Mutating a nanobody against a PCC domain-containing protein from Actinoplanes

Target sequence: MDIESDGSRIFVRVDRGEDVVATVRLAVERLDLSAAVVTSGVGMVQAAELGSAAGGGKRSFPGLLDLSSLSGSVLRRHGTQVARLQAVLNDARNRTVGGRLIAARCHGVVGVLLAAVDLSMDVSEPPR

Starting nanobody, numbered sequentially and not by an antibody scheme: EVQLVESGGGLVQAGGSLRLSCVASGITIEFLNLAWYRQPPGNERDWVATILQDIKKYADSVKGRFTVSRDNAKNTLYLQMNSLEPEDTATYYCWDENREIWGQGTLVTVSS

A model of the two together, with the target as the first chain:
């Protein structure tokens, strides 16, 4: 991973073999941010896992997908941080899939843009 | 199917030590945001510790006594608990933040 920041705008380069979601979380932790908003994510991924809107199921995509959109937040929870990211991905036949990005392994490079947010916001409830 | 299975709980005297294990199956733990939570009898689950790659964080009540670690070769998360106190009595759970999955829990009882 590589991180470039001007204080409020943060660019994260996810390197080959790294997980996109874990890398975003790690970048937020290393910069000691209380909150961040993910505004863009672009690049090739493989082994993507997406959360289903219709009852908590998961869908796995073992092949290569083109990540065309990544958005969401990283917020504080009980002294930790929780990433909730939504992704749009396209396959080799230009079919589009979308959902909550649980995991995706970087193939080549993925660029992620974040904005630091100065919010005194905590997720106070423990996970159900 | 992804599963988390805790083990290593039991009865221990105050001042004692215990190591909990959480074995993951169906996923590789290296890139997970994994946490330990505990539920004291009759109470809600409280956060204990988190590991994200090489970053480790602890609740104030356990700092200096508990250590979280990971063995990627065994696909296992550990919680080393030292200087145990009766208020550490709880069911301990492993949690995958990304997939929102709980383990089934392991009971730790600390007697005075």
């Amino acid at each position: 991973m590589d991180i470039e920041s001007d204080g409020s705008r943060i660019f994260v380069r996810v390197d080959r073999g790294e997980d996109v979601v874990a890398t975003v979380r790690l970048a937020v932790e290393r910069l000691d941010l209380s909150a961040a908003v993910v505004t863009s994510g672009v690049g090739m991924v493989q082994a993507a896992e997406l959360g289903s809107a219709a009852g908590g199921g998961k869908r796995s995509f073992p092949g290569l997908l083109d990540l065309s959109s990544l958005s969401g937040s990283v917020l504080r929870r009980h002294g930790t941080q929780v990433a909730r990211l939504q992704a749009v991905l396209n396959d080799a036949r230009n079919r589009t899939v979308g959902g909550r990005l649980i995991a995706a392994r970087c193939h080549g490079v993925v660029g992620v843009l974040l904005a630091a947010v100065d919010l005194s916001m905590d997720v106070s409830e423990p996970p159900r | 199917e992804v599963q988390l299975v805790e083990s290593g709980g039991g009865l221990v005297q105050a001042g004692g030590s215990l190591r909990l294990s959480c074995v993951a199956s169906g996923i590789t733990i290296e890139f997970l945001n994994l946490a330990w939570y505990r539920q004291p009898p009759g109470n809600e689950r409280d956060w204990v510790a988190t590991i994200l790659q090489d970053i480790k964080k602890y609740a104030d009540s356990v700092k200096g006594r508990f250590t979280v670690s990971r063995d990627n070769a065994k696909n296992t998360l550990y919680l080393q608990m030292n200087s145990l106190e009766p208020e550490d009595t709880a069911t301990y759970y492993c949690w995958d933040e990304n997939r929102e999955i709980w383990g089934q829990g392991t009971l730790v009882t600390v007697s005075s």

All structures and outcomes here are computed, not measured, and real binding may differ.

The first mutant is L52→H in the binder's CDR2, where leucine lies against the target's helical R25 and L26. The predicted effect on binding, judged against the starting design as reference, is a large reduction. The mutant cannot be placed reliably; losing a greasy contact with the helix may be costly in these surroundings.

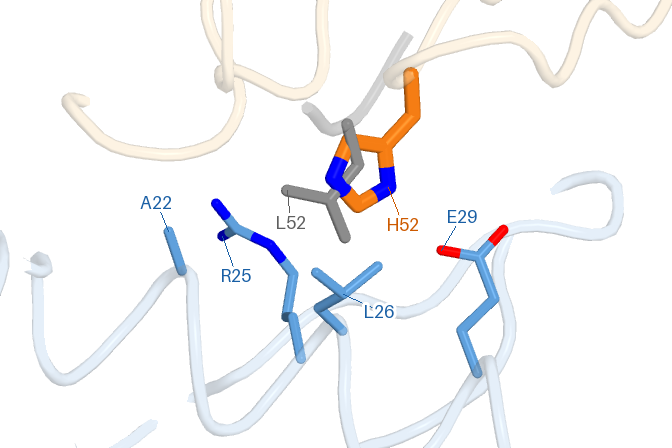
L52→H near target A22, R25, L26 and E29, with the old side chain gray, the new one orange and target residues blue. These views use one predicted model apiece and draw its polar contacts as dashes; the text follows the consensus of the predictions, so the two can differ.

E100→Q alters a CDR3 glutamate that forms a salt bridge with the target's R84. Its predicted association with the target is disfavored relative to the reference. No dependable complex emerges, and since glutamine is nearly the same size, the missing charge is the likely cause.

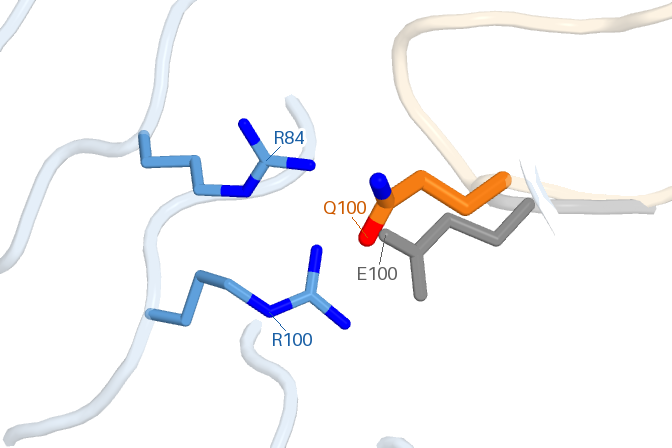
E100→Q with target R84 and R100.

R99→E replaces a CDR3 arginine that pairs with target E49 and leans on target I102. The target is expected to be bound worse than by the reference. The pose becomes uncertain, perhaps because one carboxylate would now face another.

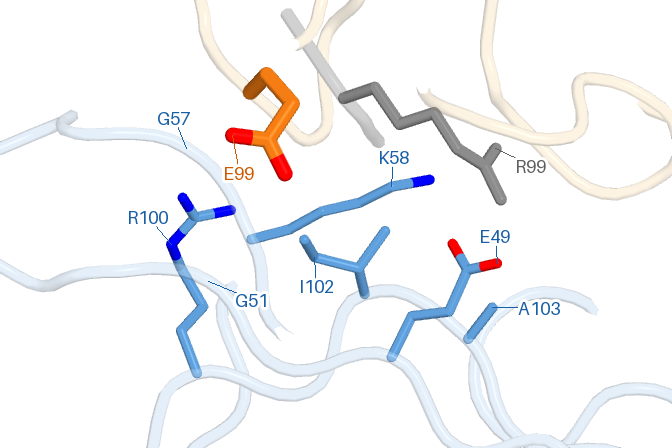
R99→E among target residues including E49, K58 and I102.

D54→N changes a CDR2 aspartate salt-bridged to the target's R30. The modelled interface is less stable. The binder's position is unresolved, and again an amide seems a poor substitute for an acid facing arginine.

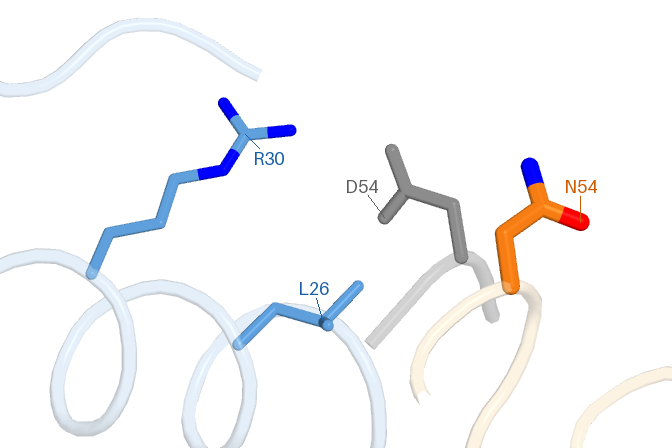
D54→N with target L26 and R30.

I101→R concerns a CDR3 isoleucine that only grazes target K58. Predicted binding moves neither up nor down, so the reference stays. The arginine puts positive charge near that lysine, apparently tolerated because the position is peripheral.

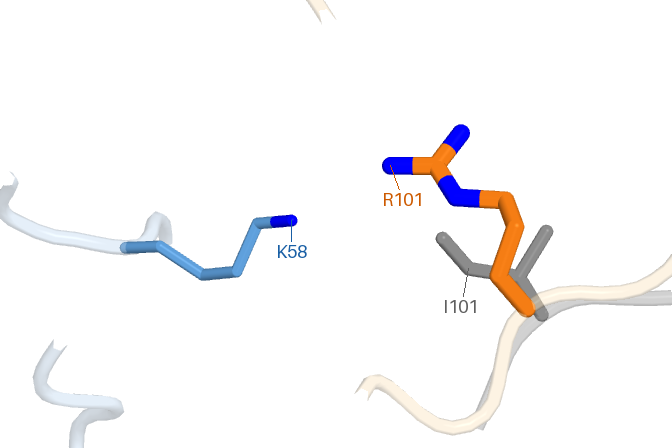
I101→R beside target K58.

N98→Y + R99→K changes neighbors in CDR3. N98 hydrogen-bonds to target R25 and the backbone of target I102, and its own backbone bonds to target R100; R99 contacts E49 and I102. The computed effect is a large loss of binding, with no trustworthy pose. Tyrosine may not fit the asparagine's bonding geometry, but the two mutations cannot be separated.

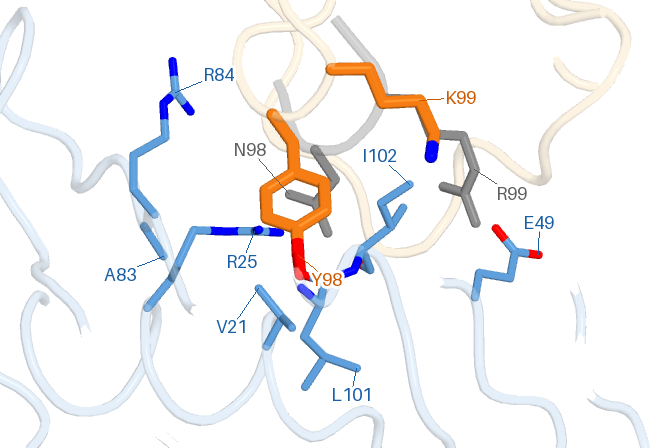
N98→Y + R99→K among target residues including R25, E49 and I102.

N98→E changes only that asparagine, the link between target R25 and I102. Association is predicted to be less favorable than for the reference, and the placement is unreliable. A charge complementary to R25 is evidently not enough, possibly because glutamate is longer and cannot donate a hydrogen bond to a backbone carbonyl.

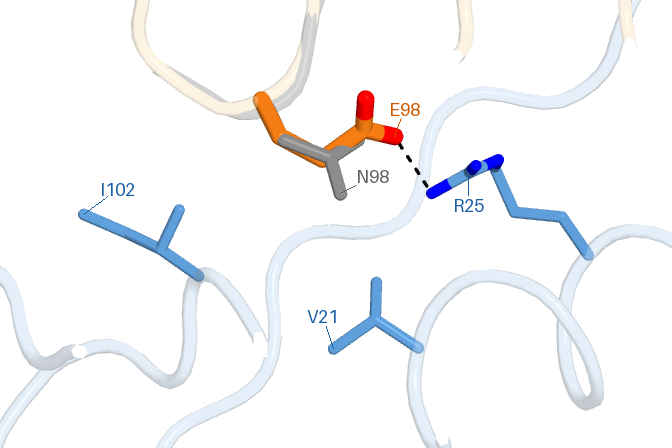
N98→E with target V21, R25 and I102.

R99→Y returns to the arginine that meets target E49 and I102. The target is expected to be bound far better, and this mutant becomes the reference. Tyrosine hydrogen-bonds to E49 and rests against both I102 and K58, while the binder's V2 also reaches K58. The ring probably suits this surface by offering broad contact and a donor for E49 without bringing positive charge close to K58.

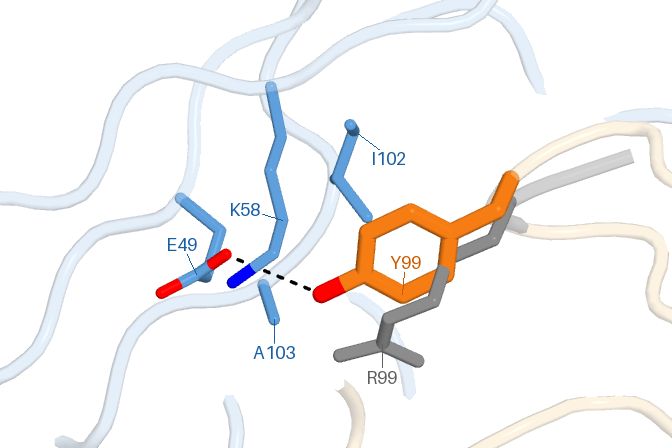
R99→Y with target E49, K58, I102 and A103.

K57→S shortens a CDR2 lysine that forms a salt bridge with target E29 and touches G79. The interface is predicted to be less stable than the reference's. Serine stays against G79 and hydrogen-bonds to its backbone, which seemingly does not repay the lost ion pair.

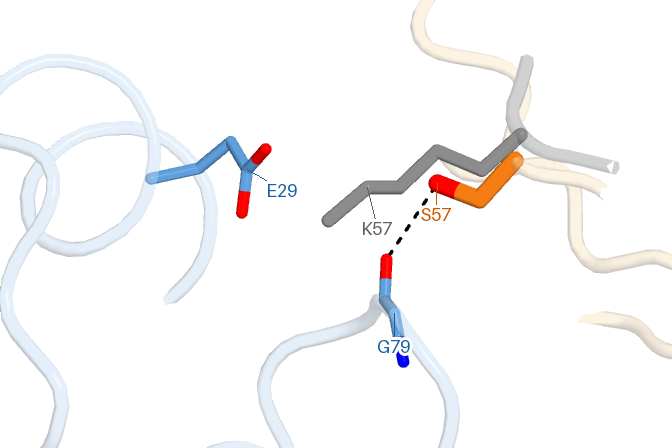
K57→S with target E29 and G79.

In N33→Y + E100→Y, the CDR1 asparagine was touching target R25 and hydrogen-bonding to T80, and the glutamate was paired with R84. Predicted binding goes down. Y33 retains a bond to T80 and meets V82, while Y100 lies against target G55 and R100 without the salt bridge. The binder's Y37 and W95 find new contacts on the target's tail, but L52 and Q53 lose target L26. Either loss could contribute, and the first echoes E100→Q.

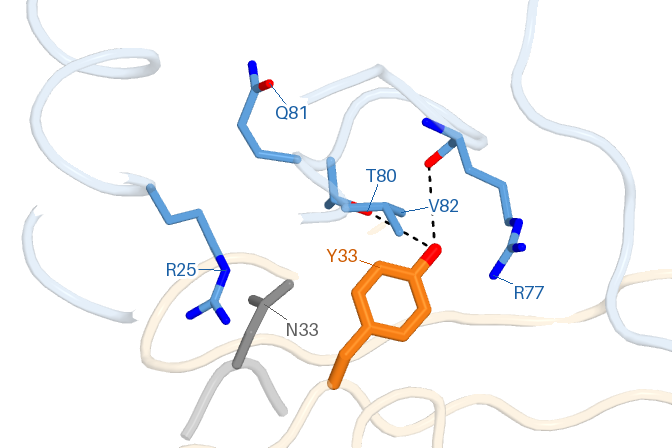
N33→Y with target R25, R77, T80, Q81 and V82.

L52→H + Q53→L alters adjacent CDR2 residues, both touching target L26, with L52 also against R25. The predicted effect is an improvement, and the pair joins Y99 in the reference. H52 sits against A22 and R25, hydrogen-bonding to R25 and the A22 backbone, while L53 covers A22 and L26. The binder's F31 backbone also gains a bond to R25. Histidine alone fared badly earlier, so leucine may take over the hydrophobic job and free it for polar contacts. However, Y99 is now present too, and Q53→L is not tested alone.

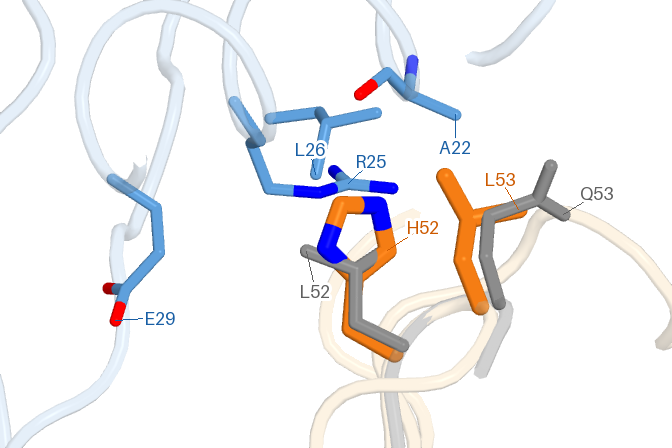
L52→H + Q53→L with target A22, R25, L26 and E29.

W95→I replaces the tryptophan at the base of CDR3, which rests on P127 in the target's tail. Computed association is strongly disfavored relative to the reference, and no convincing pose remains. Proline stacks well on aromatic rings, and isoleucine probably cannot supply that broad, flat face.

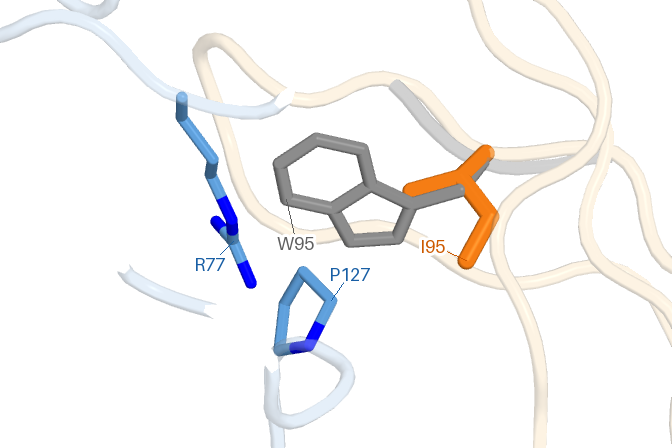
W95→I laid onto the earlier design's pose, with target R77 and P127.

Y99→F + E100→D involves the tyrosine contacting target E49, K58 and I102, and the glutamate that now bridges both target R84 and R100. The target is expected to be bound far worse, and the complex is poorly defined. Both changes look conservative, but one removes the hydroxyl that bonds to E49 and the other shortens the acid's reach. Either or both could be responsible.

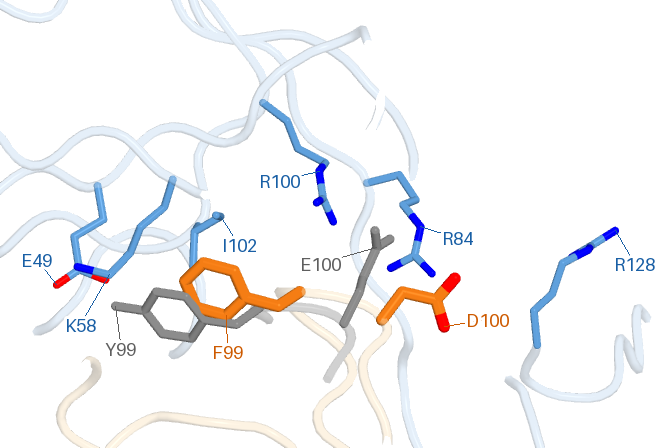
Y99→F + E100→D among target residues including E49, K58, R84 and R100.

N98→F puts a ring in place of the asparagine bonded to target R25, R100 and I102. The modelled interface is much less stable. Phenylalanine contacts target G51, R100 and I102 and keeps the backbone bond to R100, but the other hydrogen bonds vanish and the binder shifts. Its F31 leaves D19 and R25 for E49, and V2 loses K58. This suggests that the small amide helps hold the whole pose in register.

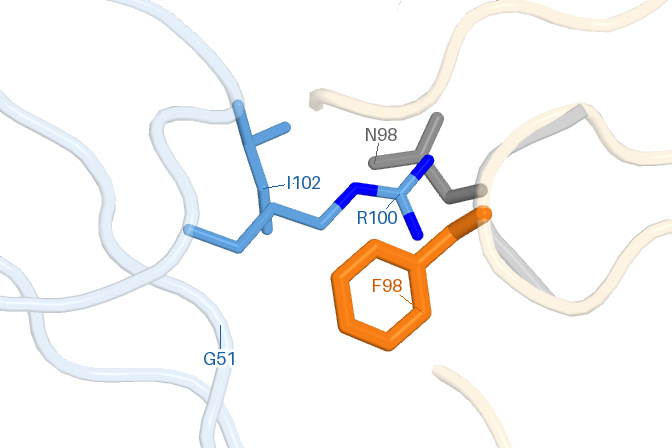
N98→F with target G51, R100 and I102, the old binder laid onto the new pose.

E97→M + N98→V changes that same asparagine and a CDR3 glutamate that, in the current reference, pairs with target R25 and touches V82. Predicted binding falls sharply, leaving no credible placement. Neither replacement can reproduce the polar contacts to R25, a plausible explanation, though the cost of E97→M itself is unknown.

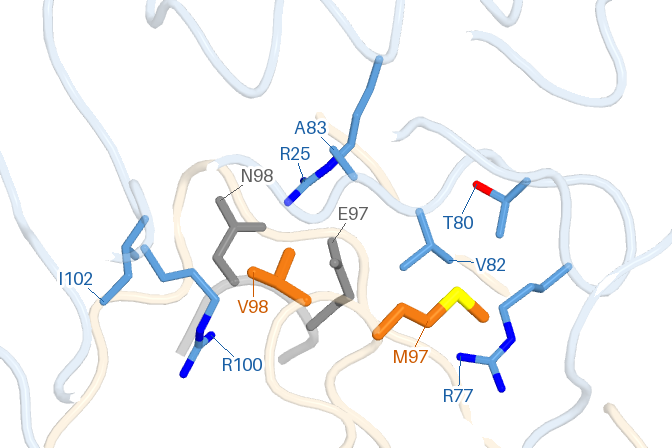
E97→M + N98→V among target residues including R25, V82, R100 and I102.

F31→W + N33→L lies in CDR1. F31 touches target D19 and A22 and bonds to R25 through its backbone; N33 here touches R25 and bonds to the Q81 backbone. The predicted effect is an improvement, making this the new reference. W31 keeps the old contacts and extends to E18, while L33 trades the hydrogen bond for contact with T80 and V82 alongside R25. The binder's E97 switches from R25 to R77, its W95 moves from P127 to P126, and its Y37 leaves P127 and bonds to E125. Fuller nonpolar coverage may explain the gain, but neither mutation can be credited alone.

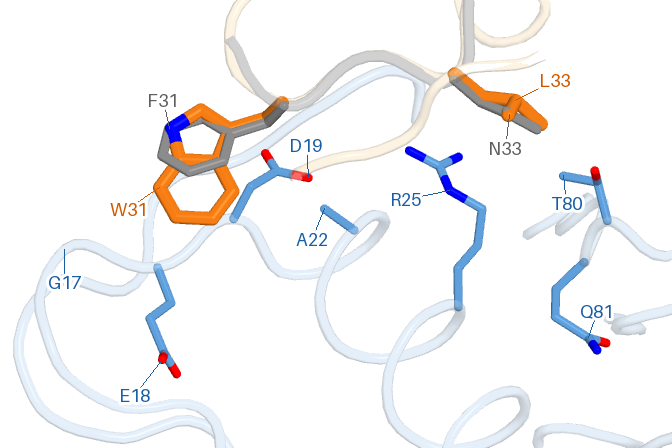
F31→W + N33→L among target residues including E18, D19, A22, R25 and T80.

The best design overall therefore carries F31→W + N33→L + L52→H + Q53→L + R99→Y. It is predicted to bind far better than the start, with a confidently modelled interface.

Final sequence: EVQLVESGGGLVQAGGSLRLSCVASGITIEWLLLAWYRQPPGNERDWVATIHLDIKKYADSVKGRFTVSRDNAKNTLYLQMNSLEPEDTATYYCWDENYEIWGQGTLVTVSS

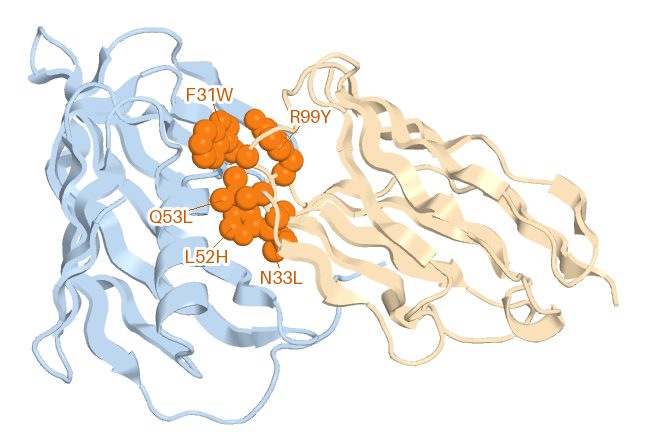
The whole final complex, with the target pale blue, the binder pale orange and side chains that differ from the start as orange spheres.

Against this target, the predictions favor a CDR3 with closely matched polar contacts. Binder position 98 wants asparagine, linking target R25 to the R100–I102 strand; every mutant replacing it does worse. Position 99 does best with tyrosine, which bonds to target E49 and covers K58 and I102, and this is the clearest single gain. Position 100 favors glutamate facing target R84 and R100, and position 95 a broad aromatic against the tail prolines.

Along the target's A22–E29 helix and neighboring surface, the predictions favor binder H52 together with L53, and W31 together with L33, each supported only as a pair. They also favor keeping binder K57 opposite target E29 and, on evidence from the starting design only, D54 near target R30. Position 101 tolerates arginine without benefit. The changes to avoid are neutralizing the charges at 54, 57 or 100, putting an acid at 99 opposite E49, shrinking W95 to isoleucine, and giving up the N98 hydrogen bonds for bulk or charge.